Substitutions in a nanobody against a GreA/GreB domain protein

The target was the transcription elongation factor GreA/GreB C-terminal domain-containing protein from a Chloroflexota bacterium.

Target sequence: MTTIVCDRDTVKVGSRVRVLFSDGEEEYTIVGVEDADAVSRRISMESPLAVALLGHGAGEQVKVRAPGGLRAVTILDIASIY

Starting nanobody, numbered sequentially along the chain: QVQLVESGGGLVQAGGSLTLSCVASGRTSIIDAMGWFRQAPGKEREFVAAIDLIDGSINYADSVKGRFTISRDDAKNTVYLQMNSLKPEETAVYYCAAQNFFGRADRENDYAYWGQGTQVTVSS

Computed backbone of the complex, before any changes:
């Protein structure tokens, strides 16, 4: 009996995503470009962080360019509207 | 977690020069860009200049091109705004701002961190 892997828990526009950087946790909501509000942690779907996160699931690590090189970002939790 | 502190504001005669500084402290490793916005009395806050801290690219508002220069000193976590040929209409509170994950340089809603502002007054 093979365990079913549900792909519905991947990062999408509208997802609230908790992530881990080397120096702490952050939580972001991925939104449309016109709805971005960085003070409120609502980041545009076109931002490099959002682009790197979209389509990935909890437990996955993605890389984002930062000063000093690539920064590892681990997805801890995804809250989907659906 | 990131603090931005502006300095260098003050009173200057029209045609004069002024340099603003913004020192970043705290979790500065997450800052990907820094920029300057200004707000004149009774007006909306507007973009002035920004610098991408990864590739060094620079953006200016059209109204300040050729007169203002943004620069950085990575060793001091400081960004500077050199303002030359100042005009009375550039009287405003100038704010330092930072993005922690890229957005557009000129879109204030893409900036997560903001300083308290420093007053610049340009007399005629």
């Amino acid at each position: 009996m093979t365990t079913i892997v549900c792909d519905r828990d991947t990062v999408k526009v509208g997802s609230r995503v908790r992530v881990l950087f080397s120096d702490g946790e952050e939580e972001y909501t991925i939104v449309g470009v016109e709805d971005a509000d960085a003070v409120s942690r609502r980041i545009s779907m076109e931002s490099p962080l959002a682009v790197a996160l979209l389509g990935h699931g909890a437990g996955e690590q993605v890389k984002v360019r930062a000063p000093g090189g690539l920064r590892a970002v681990t997805i801890l939790d995804i809250a989907s509207i659906y | 977690q990131v603090q931005l502190v502006e300095s260098g504001g003050g009173l200057v005669q029209a045609g004069g020069s002024l340099t603003l500084s913004c020192v970043a402290s705290g979790r500065t490793s997450i800052i990907d860009a820094m920029g300057w916005f200004r707000q004149a009395p009774g007006k909306e806050r507007e973009f002035v200049a920004a610098i991408d801290l990864i590739d060094g690219s620079i953006n200016y508002a059209d109204s300040v091109k050729g007169r203002f220069t943004i620069s950085r000193d990575d060793a001091k976590n400081t960004v500077y705004l050199q303002m030359n040929s100042l005009k009375p209409e550039e009287t405003a509170v100038y704010y330092c701002a930072a993005q922690n994950f890229f957005g557009r340089a000129d879109r204030e809603n893409d900036y997560a961190y903001w300083g308290q502002g420093t007053q610049v007054t340009v007399s005629s």

All structures and binding outcomes described here were computed, and none was measured.

The first mutant combined Arg27→Ala, Ile30→Pro and Asn109→Asp, and the predicted effect on binding was strongly unfavorable. In the starting design, Arg27 in CDR1 formed salt bridges with target Asp23 and Glu26, Ile30 grazed the target, and Asn109 in CDR3 shared a backbone hydrogen bond with target Ala38. The mutant could not be placed reliably. Losing the positive charge beside two acidic residues was a plausible cause, though either other substitution may have contributed.

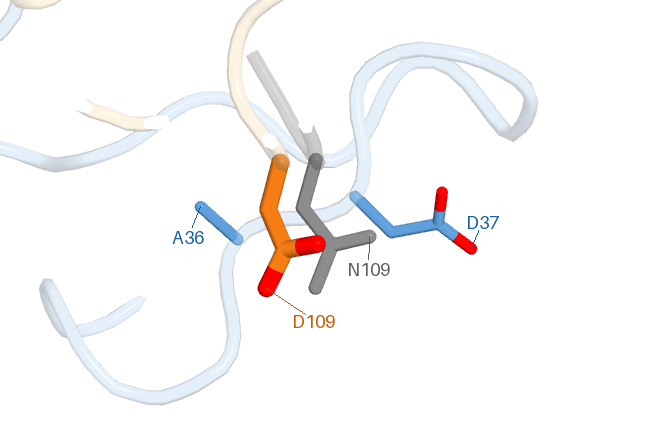
Asn109→Asp near target Ala36 and Asp37, with the old side chain in gray, the new one in orange and target residues in blue. Throughout, dashed lines are the polar contacts of just the one model drawn; the description keeps to bonds found in a majority of the models.

In the Phe101→Leu mutant, predicted recognition of the target was poorer than in the starting design. The CDR3 ring had rested against target Phe21, Tyr28 and Leu49, and with leucine no dependable binding position emerged. In this background, the largely hydrophobic patch seemed to need more than the smaller side chain supplied.

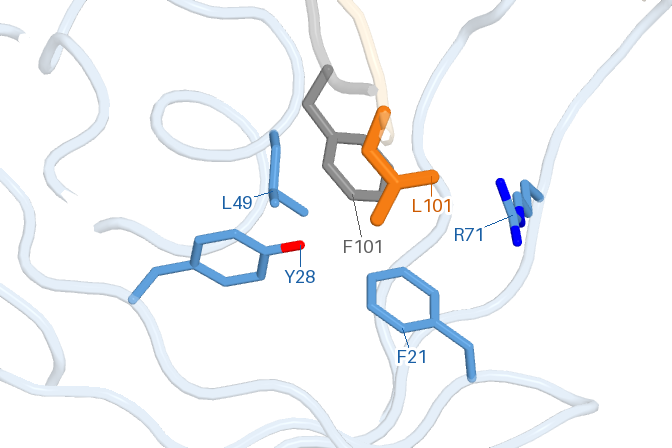
Phe101→Leu beside target Phe21, Tyr28, Leu49 and Arg71.

A mutant carrying Ile54→Trp, Phe102→Trp and Asp110→Lys was compared with the starting design, and its modelled binding was far worse. Ile54 in CDR2 had lain against target Arg65, Ala66 and Pro67, Phe102 had met target Pro48, and Asp110 had made only marginal contact. The new complex was too uncertain to show whether the two bulky rings or the charge reversal mattered more.

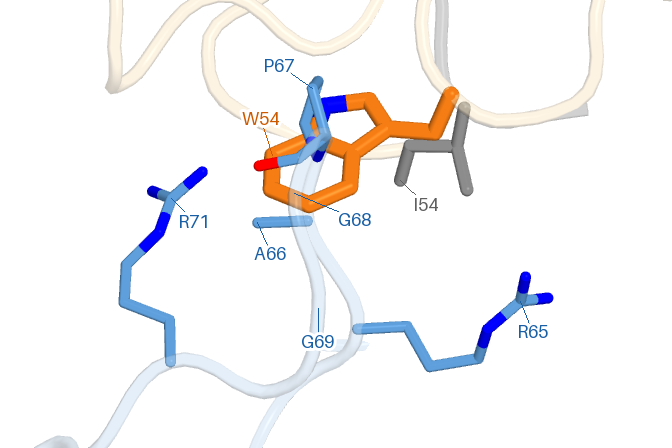
Ile54→Trp, with the mutant overlaid on the earlier design's pose, near target Arg65, Ala66 and Pro67.

When Leu53→Arg and Asn100→Phe were introduced into the starting design, predicted binding improved. Arg53 settled against target Pro67, which leucine had only brushed. Position 100 traded a hydrogen bond to target Tyr28 for packing against the same residue, and binder Tyr113 gained a hydrogen bond to target Arg41. Closer packing at either site could have explained the gain. Both substitutions were carried forward in the best design so far.

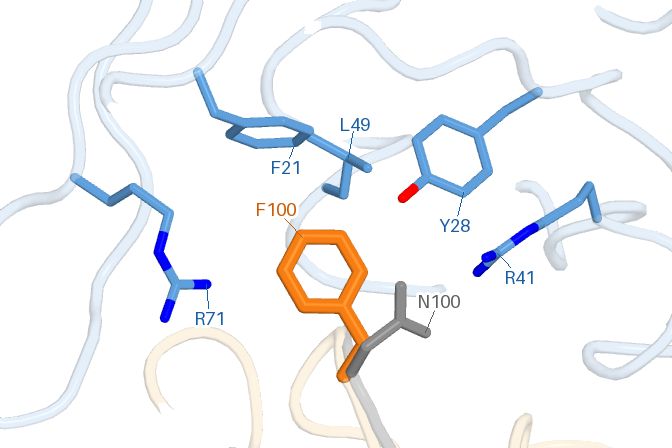
Asn100→Phe among target Phe21, Tyr28, Arg41 and Leu49.

Together, Asp32→Ser, Arg53→Trp and Glu108→Pro decreased the binder's predicted affinity relative to the best design so far. Serine gave up the salt bridge from Asp32 to target Arg71. Tryptophan leaned on target Pro67 as arginine had, and position 108 made no lasting contact in either form. The missing charge pair was the most visible candidate for the decline, which came despite a new contact between binder Phe101 and target Val64.

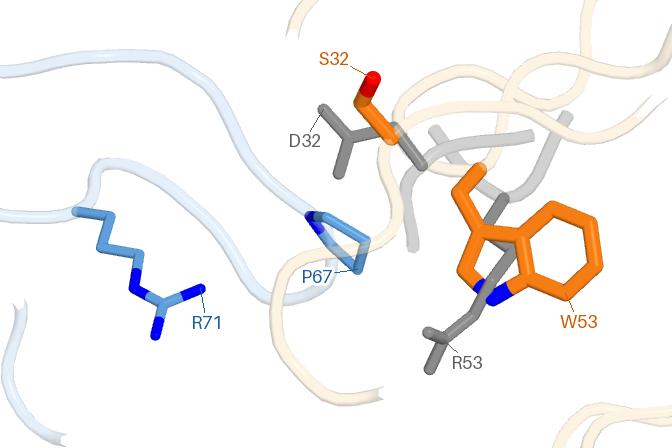
Asp32→Ser and Arg53→Trp beside target Pro67 and Arg71.

For Phe100→Trp alone, the binding prediction was unfavorable. The larger ring kept its contact with target Tyr28 and also reached target Glu26 and Arg41, but binder Asp32 lost its salt bridge to target Arg71. The added bulk may have disturbed the neighboring interface by more than its extra contacts were worth.

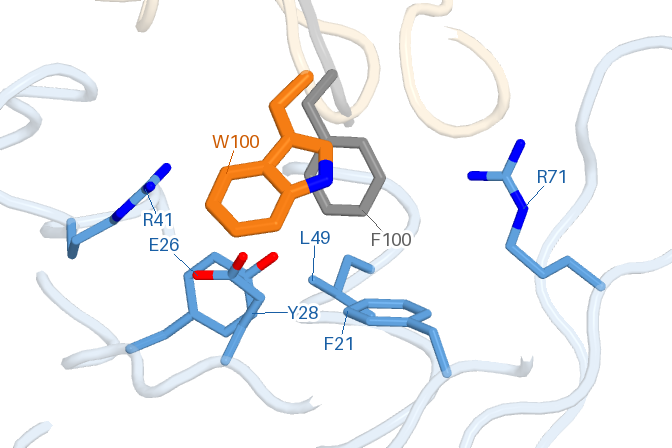
Phe100→Trp with target Glu26, Tyr28, Arg41 and Arg71.

In the mutant with Arg53→Leu, Phe100→Asn and Phe101→Ala, computed recognition was poorer than in the best design so far, and no reliable complex was obtained. This undid both adopted substitutions and removed the Phe101 ring, which in that design touched target Tyr28, Ala38, Ile43 and Leu49. Reduced hydrophobic packing was a reasonable explanation, but the alanine's share could not be separated from that of the reversions.

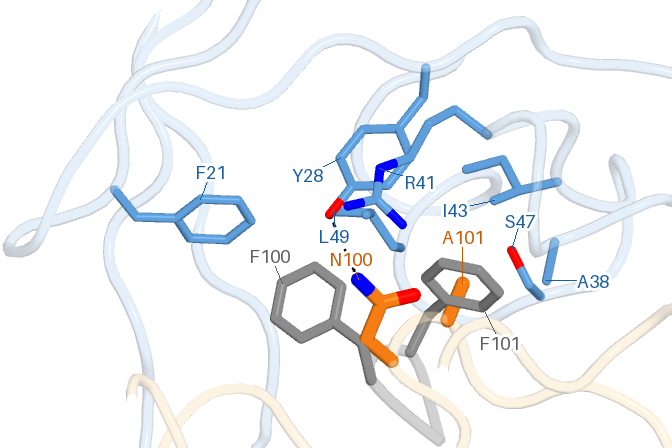
Phe101→Ala and Phe100→Asn near target Tyr28, Ala38, Ile43 and Leu49.

Arg27→Trp with Phe100→Ile was assessed against the best design so far, and its predicted binding was far worse. Tryptophan could not replace the ionic bonds from Arg27 to target Asp23 and Glu26, and isoleucine lacked the ring that had met target Tyr28. The mutant's placement was uncertain. Both mutants lacking Arg27 had fared very poorly, suggesting that its charge mattered, although neither changed it alone.

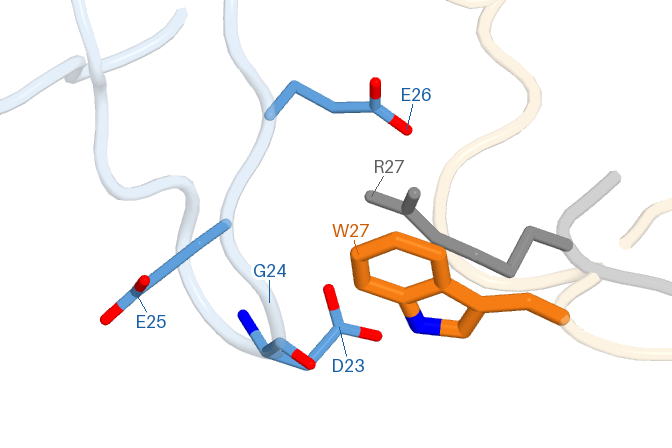
Arg27→Trp beside target Asp23, Gly24, Glu25 and Glu26.

When Asn109→Val was introduced, modelled binding held about steady. The hydrogen bond to target Ala38 survived, and valine added a contact with target Ala36 without clear benefit. That bond joined the two backbones, which probably explained why the side chain could be exchanged. Asn109 was retained.

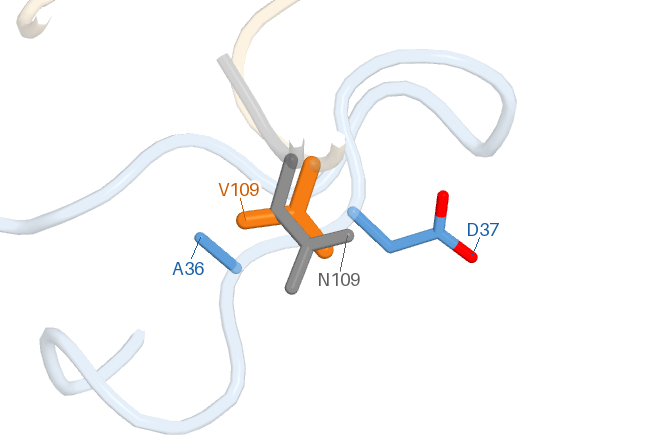
Asn109→Val next to target Ala36 and Asp37.

Within the binder's CDR3, Gly103→Tyr greatly increased predicted affinity. Glycine had made no stable contact, whereas tyrosine lay across target Ser44, Glu46, Ser47 and Pro48. Binder Phe101 exchanged its contact with target Tyr28 for one with Val64, and binder Phe102 eased away from target Pro48. Tyrosine appeared to suit this stretch by offering a flat ring to the proline and a hydroxyl to its polar neighbors. The mutant became the best design so far.

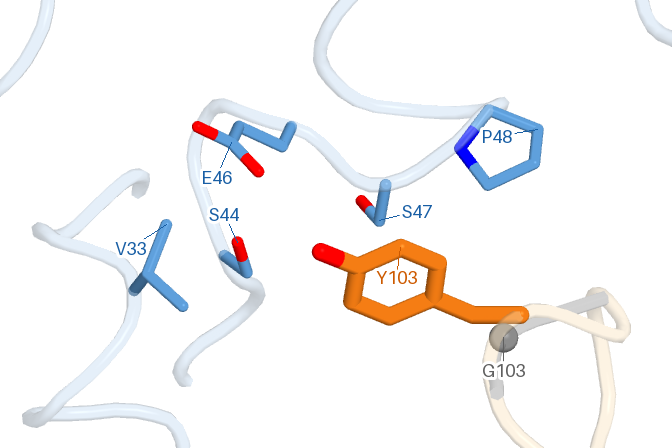
Gly103→Tyr with target Ser44, Glu46, Ser47 and Pro48.

The combination of Ile30→Met, Asp32→Val and Ile54→Pro was predicted to be strongly unfavorable for binding. Methionine gained packing against target Phe21 and Arg71, while valine exchanged the salt bridge to target Arg71 for contacts with Ala66 and Pro67. Proline lost most of the hold that Ile54 had on target Arg65, Ala66 and Pro67, and binder Phe101 parted from target Arg71. These losses, perhaps with proline's constraint on the CDR2 backbone, seemed to outweigh the gains.

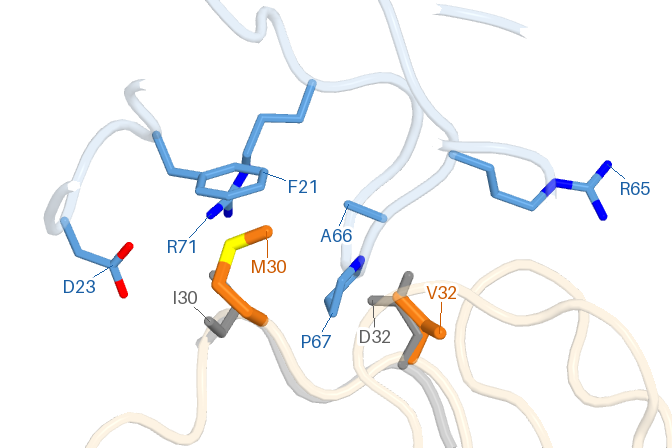
Ile30→Met and Asp32→Val near target Phe21, Ala66, Pro67 and Arg71.

With Ile30→Gly and Tyr103→Gly, expected recognition was far poorer than in the best design so far. Position 30 only skimmed the target before and after, but position 103 lost nearly all contact with target Ser44, Glu46, Ser47 and Pro48. Binder Phe101 returned to target Tyr28 and left Val64 and Arg71. Given the tyrosine's effect when introduced alone, its removal probably accounted for much of the decline.

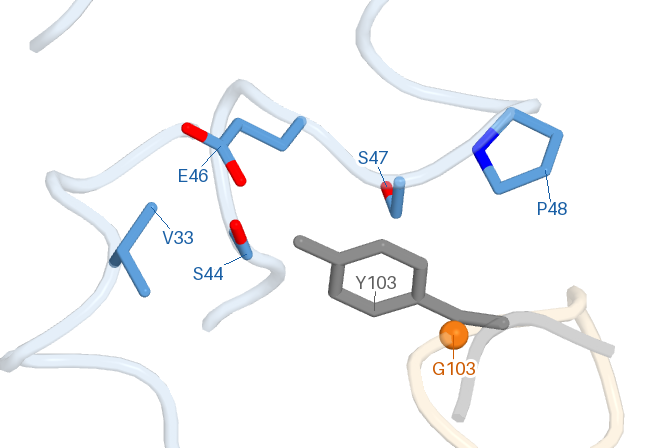
Tyr103→Gly with target Ser44, Glu46, Ser47 and Pro48.

The Tyr111→Trp mutant was set against the best design so far, and its computed binding was worse. Either ring made only glancing contact with target Ala38 and Val39. Elsewhere, binder Ser29 gained a backbone hydrogen bond to target Arg71, and binder Phe100 gained packing with target Tyr28. The contacts did not explain this result.

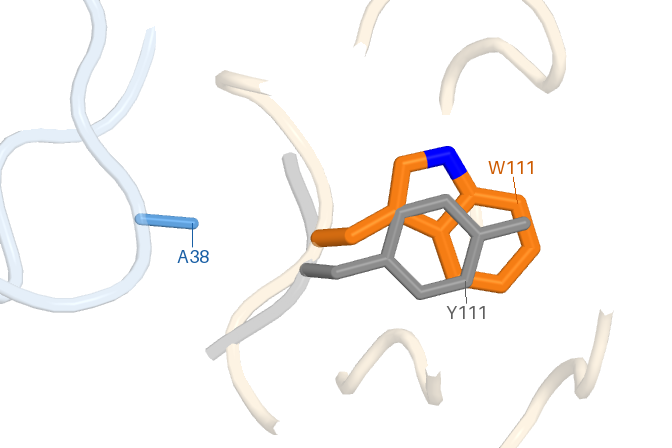
Tyr111→Trp beside target Ala38.

When Ile30→Trp, Phe101→Leu and Phe102→Asn were introduced together, predicted binding improved. Where isoleucine had hardly reached the target, Trp30 nestled against target Phe21, Ala66, Arg71 and Val73 and hydrogen-bonded to Ser22 and Asp23. Leu101 kept the contacts with target Phe21, Leu49 and Val64 and met Ala66 in place of Arg71, while position 102 stayed peripheral. Binder Ser29 switched its hydrogen bonding from target Asp23 to Arg71, and binder Asp32 gave up its salt bridge to rest against target Pro67.

Leucine at 101 had been unfavorable alone in the starting design, so its value appeared to depend on its surroundings. It may have left room for Trp30 on the same hydrophobic patch, though no mutant isolated that effect. All three substitutions were carried forward.

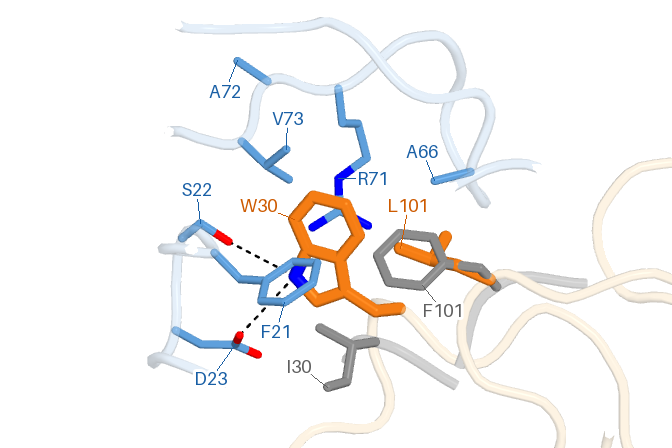
Phe101→Leu and Ile30→Trp among target Phe21, Ser22, Asp23, Ala66, Arg71 and Val73.

Arg53→Asp, Phe100→Ile and Leu101→Phe jointly caused a large decrease in predicted affinity. Position 53 remained at the edge of target Pro67, but Ile100 lost the contact that phenylalanine had by then formed with target Phe21. Phe101 touched target Phe21 and Leu49 but not Val64 or Ala66. In CDR1, Trp30 lost target Ser22 and Val73, and Ser29 lost a hydrogen bond to target Arg71. This was consistent with a gap at 100 and crowding between the rings at 30 and 101, although the charge reversal at 53 could also have mattered.

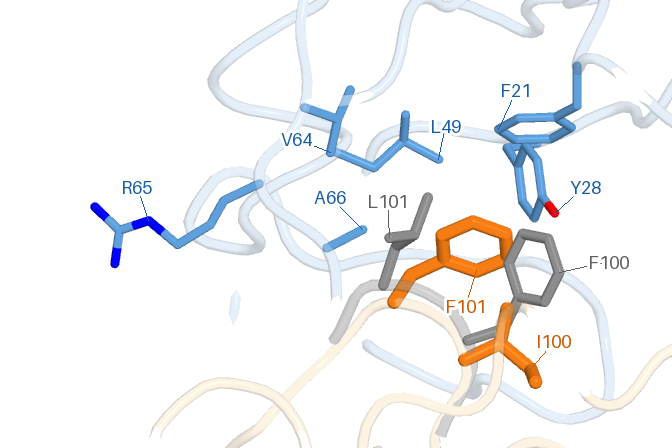
Leu101→Phe and Phe100→Ile near target Phe21, Tyr28, Leu49, Val64 and Ala66.

For Trp30→Ser, Phe100→Asp and Asn102→Phe, the modelled effect on binding was strongly unfavorable. Serine reduced the tryptophan's broad contact to a light touch on target Asp23. Asp100 formed a salt bridge with target Arg41 in place of packing against Phe21, and Phe102 merely grazed target Pro48. Binder Ser29 also lost its hydrogen bonds to target Arg71, and Leu101 its contact with target Val64. The new charge pair apparently could not make up for uncovering the hydrophobic patch.

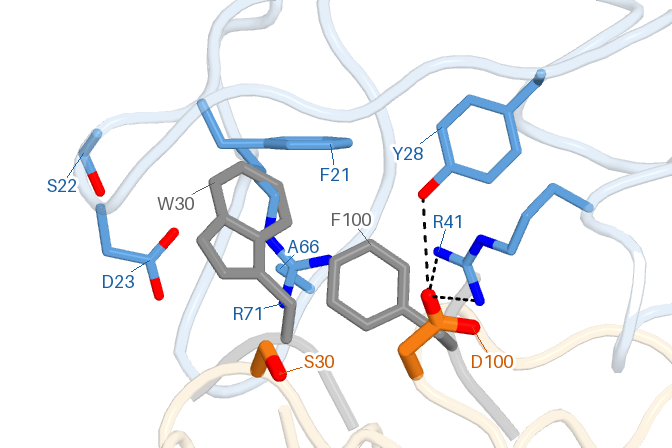
Trp30→Ser and Phe100→Asp with target Phe21, Asp23, Arg41 and Arg71.

The best design overall carried Ile30→Trp, Leu53→Arg, Asn100→Phe, Phe101→Leu, Phe102→Asn and Gly103→Tyr. It was predicted to bind far better than the starting nanobody, with a confidently modelled interface.

Final sequence: QVQLVESGGGLVQAGGSLTLSCVASGRTSWIDAMGWFRQAPGKEREFVAAIDRIDGSINYADSVKGRFTISRDDAKNTVYLQMNSLKPEETAVYYCAAQFLNYRADRENDYAYWGQGTQVTVSS

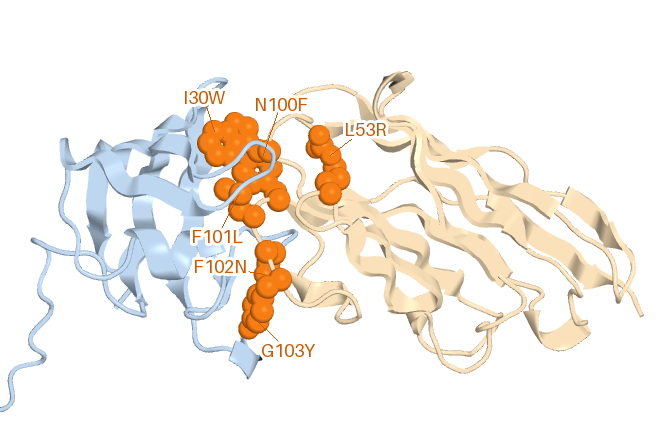
The whole final complex, with the target in pale blue, the binder in pale orange and side chains that differ from the start as orange spheres.

The predictions favored a binder that covered the hydrophobic patch around target Phe21 with tryptophan at 30, phenylalanine at 100 and, in that company, leucine at 101. The clearest single gain came from tyrosine at 103, which in the final model lay against target Ser47 and Pro48 and hydrogen-bonded to Ser44 and Glu46. Around this core, the favored designs kept a positive Arg27 facing target Asp23 and Glu26, a hydrophobic Ile54 on target Ala66 and Pro67, and hydrogen bonds from Ser29, Tyr113 and the backbone of 109 to target Arg71, Arg41 and Ala38, respectively.

The predictions disfavored tryptophan at binder positions 100 and 111, and leucine at 101 without the other substitutions. On the less certain evidence of combined substitutions, they also argued against removing the charge at 27, shrinking Trp30 or Tyr103, placing proline or tryptophan at 54, and replacing Phe100 with isoleucine or aspartate.